# Fitting a minibinder to ribosomal protein bS6

A methionine on a β-strand lay at the heart of this binding site, offering a flexible, nonpolar side chain for a partner to enclose. It belonged to the target, small ribosomal subunit protein bS6 from Bacillota, and the partner was a 65-residue minibinder.

Target sequence: MPVLCFERSQKRPKGGVHMKKYEIMYIVNASLDDAAFKTVSDRLHATITENGGSIDKVDDWGVKEFAYEIDHMKKGHYVVINVTANNAGVFEFQRLSRISNNVIRIMVVKTESEK

Starting binder sequence: PSPYTRFIMRFAKLMEKTDDVEEKEAFAARELKKLGPKVALEWIDKDGNIQGVSPNGPDPNIFNQ

The two are predicted to dock like this:
Amino acid sequence: MPVLCFERSQKRPKGGVHMKKYEIMYIVNASLDDAAFKTVSDRLHATITENGGSIDKVDDWGVKEFAYEIDHMKKGHYVVINVTANNAGVFEFQRLSRISNNVIRIMVVKTESEK
Amino acid sequence: PSPYTRFIMRFAKLMEKTDDVEEKEAFAARELKKLGPKVALEWIDKDGNIQGVSPNGPDPNIFNQ
């Protein structure tokens, strides 16, 4: 007995931007004073918020020594953030990080989304 | 710290230790399997290239899918 296939209900936009959860660690030049560091961190976080995402948590781990030198540096300022973001926000975060001389490293982990 | 944070810290130490992309990819894939099937990692290597890994191994376009 055949079953007729019916078309989908038209569900055009997904209700705006599709958001996922990420945990990002970034490492900033430890030689920056507090004002310069804040400028760097604010610019990075703005890539997420200006694209419609949110910064859910900021965990500033402070200056930590590297086990080995990175780019002739012995230490860096580590920050871990939890964000809710779309692809555009994360792409811009990575792009800005790549061109910023004061950002030593970043790592982006896509975590499991809420159902 | 969350399981994701513990993974990130371990990967950060590995990045300090070696520039071998294949070694880092193998470590990440192994550890990401423990975290879940939808978890993934991207980082920028020493040459400025974006690298990505899923539990199934290297995947250069994880976050654009």
């Amino acid at each position: 007995m055949p079953v007729l296939c019916f078309e989908r209900s038209q569900k055009r936009p997904k209700g705006g931007v599709h958001m996922k959860k990420y945990e990002i660690m970034y490492i900033v030049n430890a030689s920056l004073d507090d004002a310069a560091f804040k400028t760097v961190s604010d610019r990075l976080h703005a890539t997420i918020t200006e694209n419609g995402g949110s910064i859910d948590k900021v965990d500033d781990w402070g200056v930590k020594e590297f086990a080995y030198e990175i780019d002739h540096m012995k230490k860096g300022h580590y920050v871990v953030i939890n964000v809710t973001a779309n692809n555009a926000g994360v792409f811009e975060f990575q792009r800005l990080s790549r061109i910023s001389n004061n950002v030593i490293r970043i790592m982006v982990v896509k975590t499991e989304s809420e159902k | 710290p969350s399981p994701y944070t513990r993974f990130i810290m371990r990967f950060a130490k590995l990045m300090e230790k070696t520039d071998d992309v294949e070694e880092k990819e193998a470590f990440a894939a192994r550890e990401l399997k423990k975290l879940g099937p939808k978890v993934a990692l991207e980082w920028i290597d020493k040459d400025g290239n974006i690298q990505g890994v899923s539990p199934n191994g290297p995947d250069p376009n994880i976050f654009n899918q």

All structures and binding outcomes described here were predicted by computer, and none was measured.

The methionine, target Met107, met binder Ile8, Phe11, Ala12 and Met15 from the first helix and Trp43 from the first strand. That strand ran alongside the target's, with backbone hydrogen bonds joining binder Ala40 to target Lys110 and binder Glu42 to target Val108. Each step mutated the binder and compared it with the reference, the best design up to that point.

## Step 1. L41A and W43I

Both mutations shortened side chains on the binder's first strand, where Leu41 had grazed target Met107, Val108 and Val109, and Trp43 had rested against Met107. Predicted affinity was lower than for the starting design. The variant could not be placed reliably on the target. Loss of nonpolar surface was a plausible cause, although neither mutation could be blamed individually.

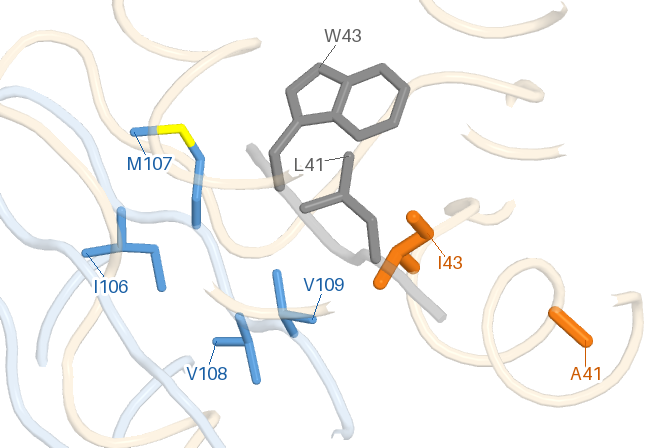
L41A and W43I are overlaid on the reference pose, with old side chains in gray, new ones in orange and target Ile106 through Val109 in blue. Only one of the repeated predictions is pictured each time, with dashes for its possible hydrogen bonds; the description keeps to bonds found in a majority of the models.

## Step 2. L41Y

Tyrosine replaced binder Leu41, which had made only glancing contact with target Met107 through Val109. Predicted affinity was far lower, and no dependable binding geometry emerged. The ring may have fitted poorly, or its hydroxyl may have faced nonpolar surroundings without a hydrogen-bonding partner.

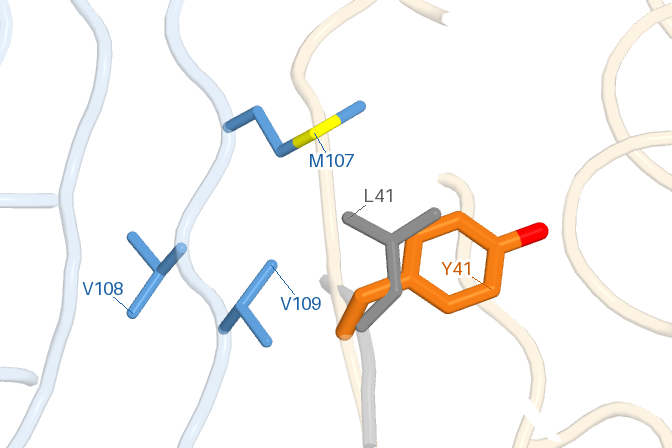
L41Y is shown beside target Met107, Val108 and Val109.

## Step 3. F7I and L41I

Isoleucine replaced both Phe7, which reached target Val109 from the binder's first helix, and the loosely engaged Leu41. The pair gave far lower predicted affinity and an uncertain complex. Isoleucine branches close to the backbone and may have altered the packing around Val109, but the two effects were not separable.

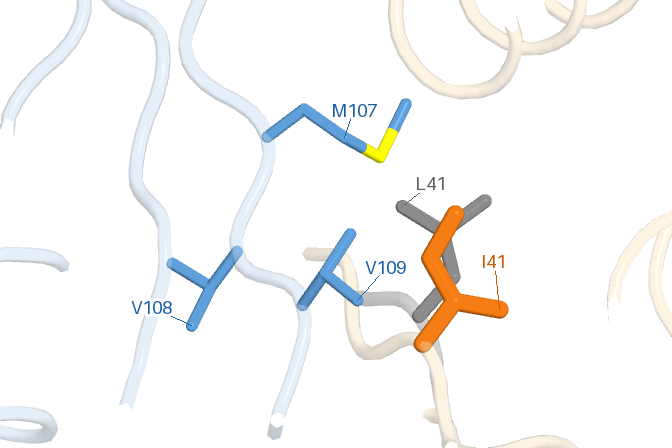
L41I is shown with target Met107, Val108 and Val109.

## Step 4. Y4D and F11N

Two aromatic residues of the binder's first helix became small and polar. Tyr4 had leaned on target Thr111, and Phe11 on target Met107. Predicted affinity fell far below that of the reference, with no trustworthy placement. Aspartate and asparagine are costly to remove from water, so together they probably made a poor substitute for the rings.

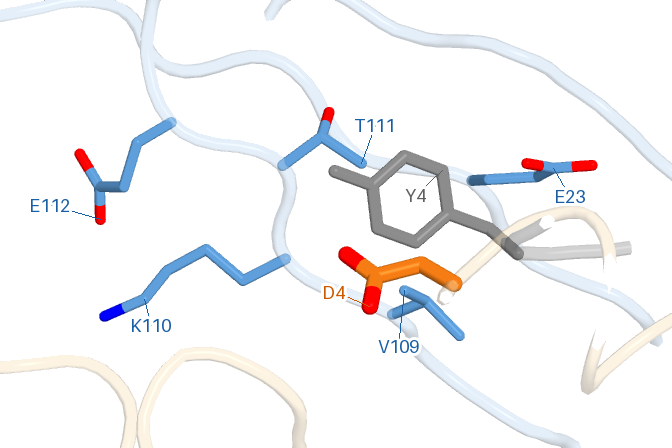
Y4D is shown near target Glu23 and Val109 through Glu112.

## Step 5. F7T

Binder Phe7, the helical neighbor of target Val109, was changed to threonine. The result was lower predicted affinity, and the new contacts could not be established. Threonine is much shorter than phenylalanine and less favorable in a helix, either of which could have loosened the fit.

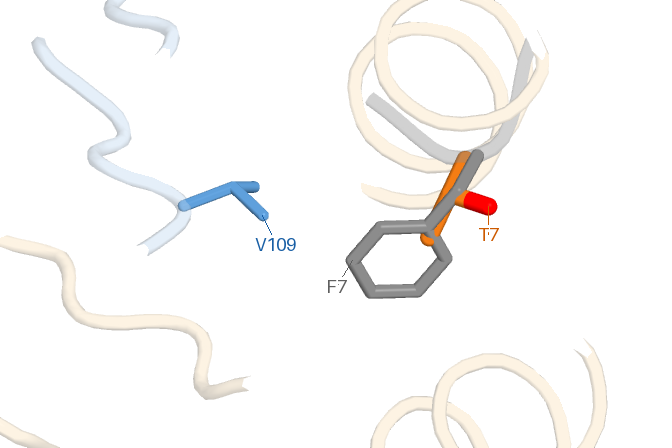
F7T is shown opposite target Val109.

## Step 6. L41F

Phenylalanine took the place of binder Leu41, which had skimmed target Met107, Val108 and Val109. Predicted affinity was higher, and L41F was carried forward in the new reference.

The ring settled against those same residues, and binder Ala40 gained packing against target Lys110. Phenylalanine apparently suited this nonpolar patch better than leucine did. It differs from tyrosine only by a hydroxyl, which pointed to that group as the likely problem in step 2.

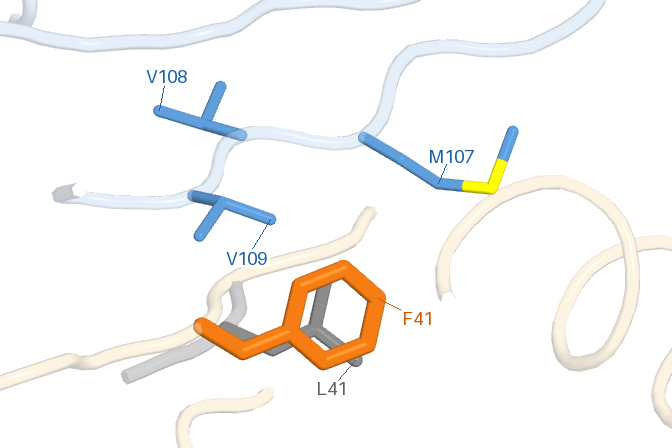
L41F is shown alongside target Met107, Val108 and Val109.

## Step 7. S2L and N64F

Two polar loop residues of the binder became hydrophobic. Ser2 had formed a hydrogen bond with target Glu23, whereas Asn64 had no consistent partner on the target. The variant had far lower predicted affinity and no clear position on the target. Leucine could not replace the serine's side-chain hydrogen bond, a possible cause, though N64F may also have contributed.

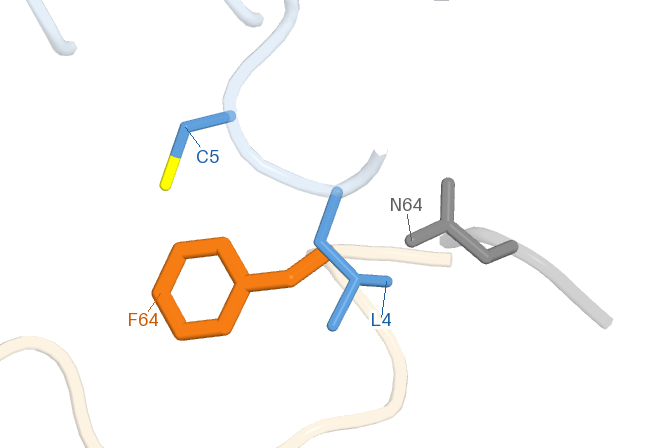
N64F is overlaid on the reference pose near target Leu4 and Cys5.

## Step 8. F7M

Methionine replaced the binder's Phe7 ring beside target Val109. Predicted affinity was far lower, and the interface was left unresolved. Because methionine is nonpolar and comfortable in helices, the result suggested that this position also depended on the breadth or rigidity of the ring.

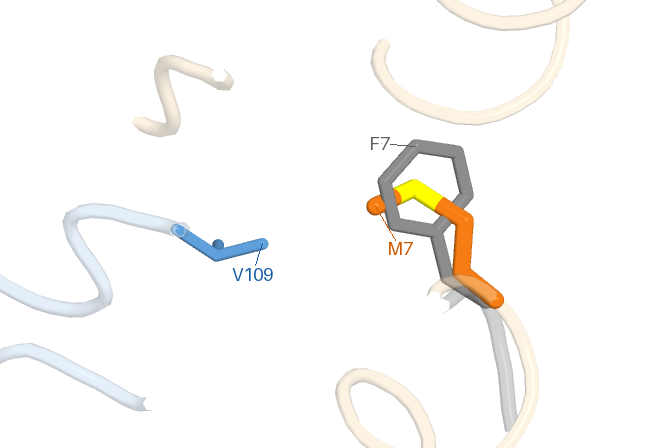
F7M is shown with target Val109.

## Step 9. E16Y and F41W

Binder Glu16, in the first helix, had lain against the target loop of Phe66, Ala67 and Tyr68, hydrogen-bonding to the Ala67 backbone. It became tyrosine, while Phe41, over target Met107 through Val109, became tryptophan. Far lower predicted affinity followed, without a credible arrangement of the chains. Losing the carboxylate, crowding the strand with a larger ring, or both could have been responsible.

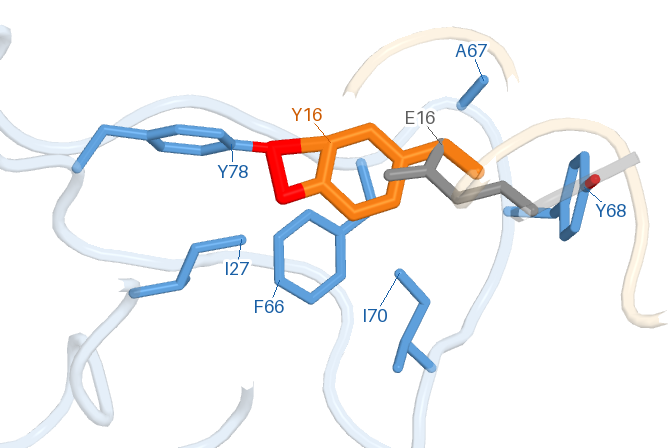
E16Y is shown among target Ile27, Phe66, Ala67, Tyr68, Ile70 and Tyr78.

## Step 10. N61D and F63L

These mutations lay in the binder's C-terminal loop, where Asn61 had made no lasting target contact and Phe63 had nestled against target Tyr22 and Val108. Together they left predicted affinity far lower and the binding mode uncertain. Leucine may have underfilled the space of the ring, but an effect of the added negative charge could not be excluded.

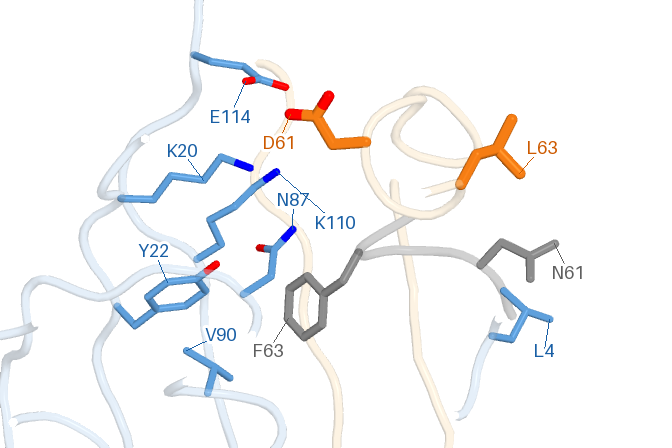
N61D and F63L are overlaid on the reference pose near target residues including Tyr22, Asn87, Val90 and Lys110.

## Step 11. T5H and K38Y

Histidine replaced binder Thr5, a helical residue that hydrogen-bonded to target Glu23 and touched Trp61. Tyrosine replaced the loop residue Lys38, which had brushed target Lys110. Affinity was predicted to be far lower, and no reliable contacts could be read. The bulkier histidine may have disrupted the bonding to Glu23, though it was never tested alone.

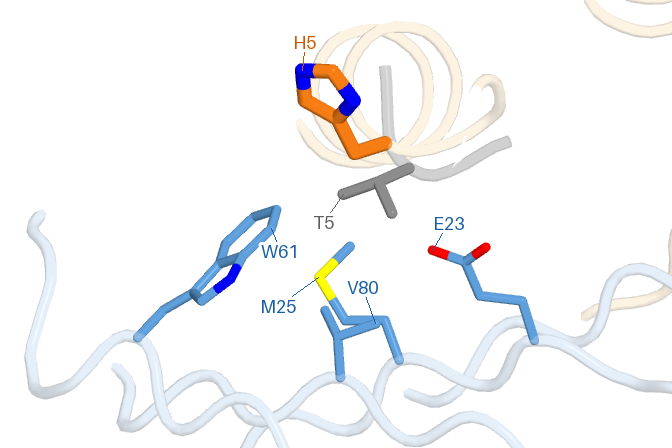
T5H is shown with target Glu23, Met25, Trp61 and Val80.

## Step 12. F41V

Binder Phe41, spanning target Met107, Val108 and Val109, was shortened to valine. Predicted affinity was about the same, so the reference kept phenylalanine.

Val41 reached only Val109. Binder Ala12 gained a contact with target Met25 while Met9 lost one, and target Glu23 lost its hydrogen bonds to binder Ser2 and the Thr5 backbone. These contacts did not explain the tie. Valine's preference for β-strands may have compensated, and a ring was evidently not essential here.

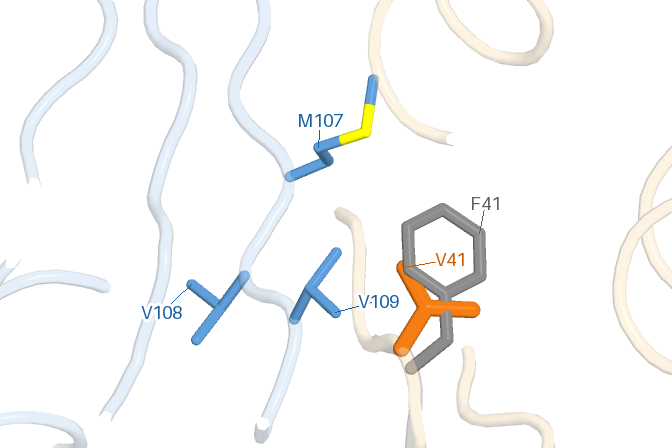
F41V is shown beside target Met107, Val108 and Val109.

## Step 13. A40V

Valine replaced binder Ala40, a strand residue that touched target Lys110 and shared a backbone hydrogen bond with it. Predicted affinity came out lower. Both interactions persisted, so the contacts offered no explanation, although the added bulk may have strained the local fit.

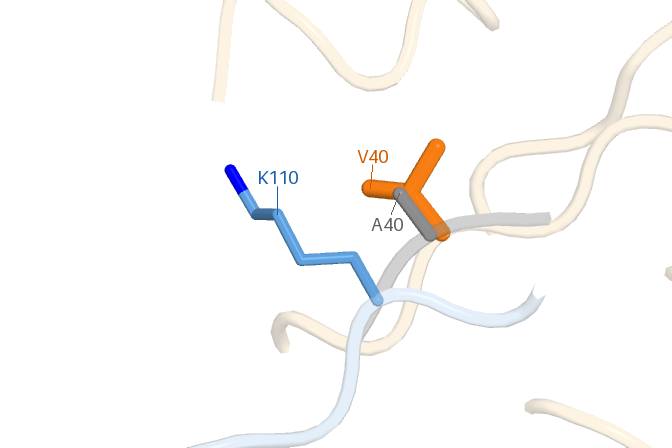
A40V is shown next to target Lys110.

## Step 14. F7V

Binder Phe7, lying against target Val109, was exchanged for valine. This made predicted affinity far lower, with no well-defined complex. Threonine, methionine and valine had each fallen short as single mutations, consistent with a need for the large, flat ring, perhaps to brace the binder's own fold as well as to touch the target.

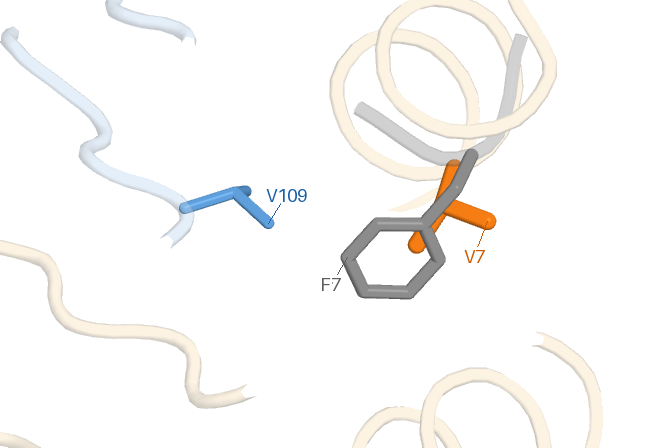
F7V is shown facing target Val109.

## Step 15. I8M

Binder Ile8, in the first helix, sat among target Glu23, Met25, Met107 and Val109. With methionine in its place, predicted affinity was higher, and I8M joined L41F in the reference.

Met8 kept those neighbors and also reached target Ile24. Elsewhere, binder Tyr4, Lys38 and Ile50 gained contacts with target Glu23, Glu112 and Gln94, respectively. The longer, unbranched side chain probably conformed better to the target's sheet and let the binder settle more closely.

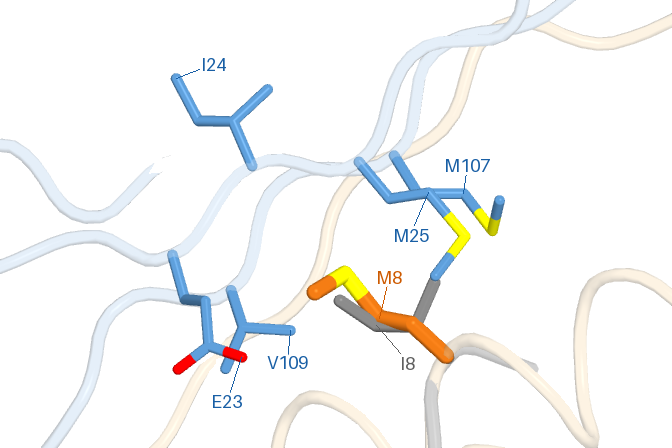
I8M is shown among target Glu23, Ile24, Met25, Met107 and Val109.

## Step 16. W43F

On the binder's first strand, Trp43 had adjoined target Met107 and was reduced to phenylalanine. Predicted affinity was essentially unchanged, and tryptophan stayed in the reference. Phe43 only grazed target Ile106 and Met107, suggesting that close target contact mattered little here as long as a ring remained.

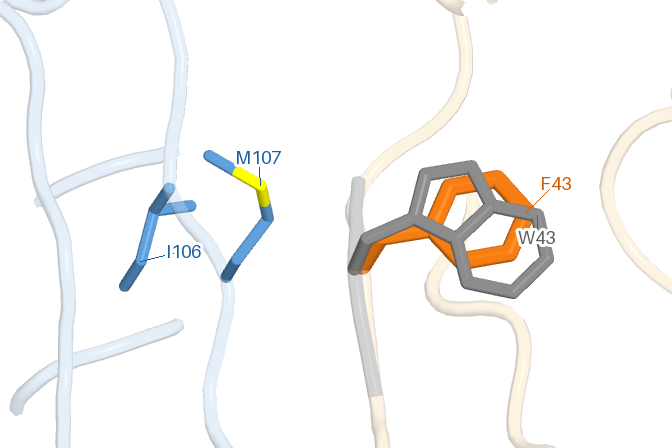
W43F is shown with target Ile106 and Met107.

## Step 17. W43Q

The same binder tryptophan beside target Met107 was changed to glutamine. Predicted affinity was far lower, and the binder's placement became unreliable. Given the tolerance for phenylalanine and the decline with the isoleucine-containing pair in step 1, aromatic bulk seemed important, possibly for packing within the binder.

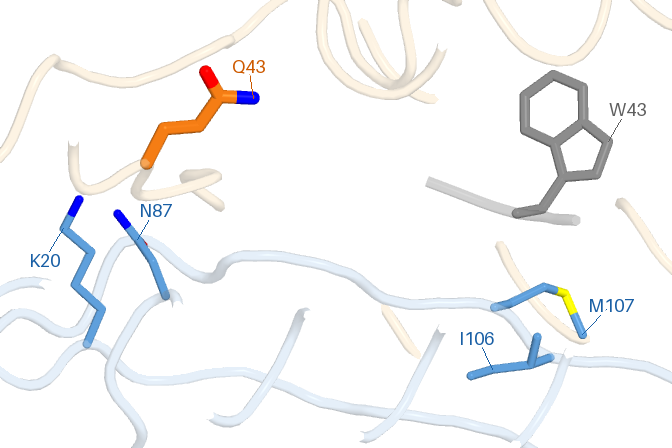
W43Q is overlaid on the reference pose with target Lys20, Asn87, Ile106 and Met107.

## Step 18. A12L and D59N

Leucine replaced binder Ala12, which had touched only target Met107 from the first helix. Asparagine replaced Asp59, a loop residue without a regular target partner. Predicted affinity was higher, and both mutations were kept.

Leu12 retained Met107 and extended to target Ile27, Tyr78 and Arg105, while binder Trp43 lost its contact with Met107. Asn59 remained unengaged. Leucine probably filled space that alanine had left open, but removing the charge at position 59 may also have helped, so the gain belonged to the pair.

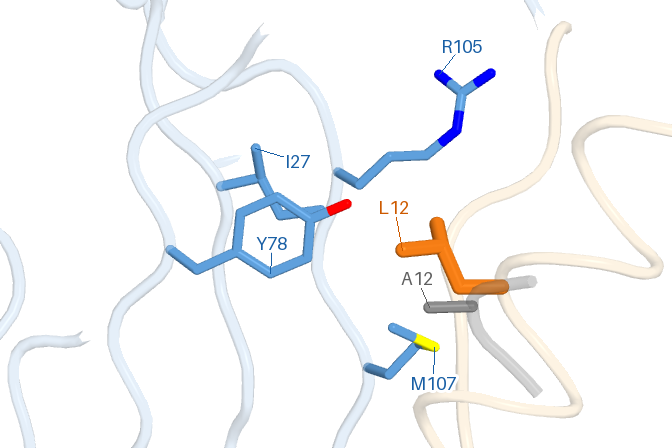
A12L is shown among target Ile27, Tyr78, Arg105 and Met107.

## The final design

The best design combined I8M, A12L, L41F and D59N, and its predicted affinity was far higher than that of the starting binder.

Final binder sequence: PSPYTRFMMRFLKLMEKTDDVEEKEAFAARELKKLGPKVAFEWIDKDGNIQGVSPNGPNPNIFNQ

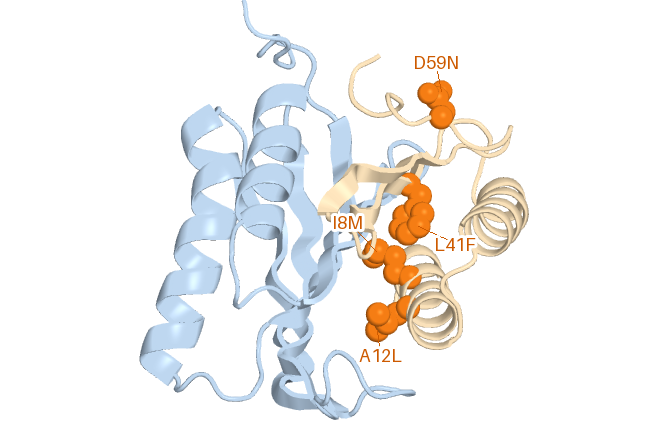
The final complex is shown with the target in pale blue, the binder in pale orange and the side chains that differ from the start as orange spheres.

## What this target wanted from a binder

The predictions favored nonpolar cover over target Met25, Met107 and Val109, supplied by a helix and by a strand paired with the target's backbone. On the binder's helix, they preferred phenylalanine at position 7, flexible methionine at 8 and, in combination with D59N, leucine at 12. On the strand, they preferred alanine to valine at 40, phenylalanine or valine at 41, and an aromatic ring at 43.

Around this core, the best model retained hydrogen bonds from binder Ser2 and Thr5 to target Glu23, and from binder Glu16 to the backbone of target Ala67 and Tyr68. It also kept the rings of binder Tyr4, Phe11 and Phe63 against the target. Evidence for each of these positions was less direct, since they were changed only in double mutants.

The predictions disfavored giving up the ring at position 7, adding a hydroxyl to the ring at 41, and putting a polar amide at 43. Extra bulk or hydrophobicity alone was a poor guide, because predicted affinity appeared to depend on the shape of the side chain at each position.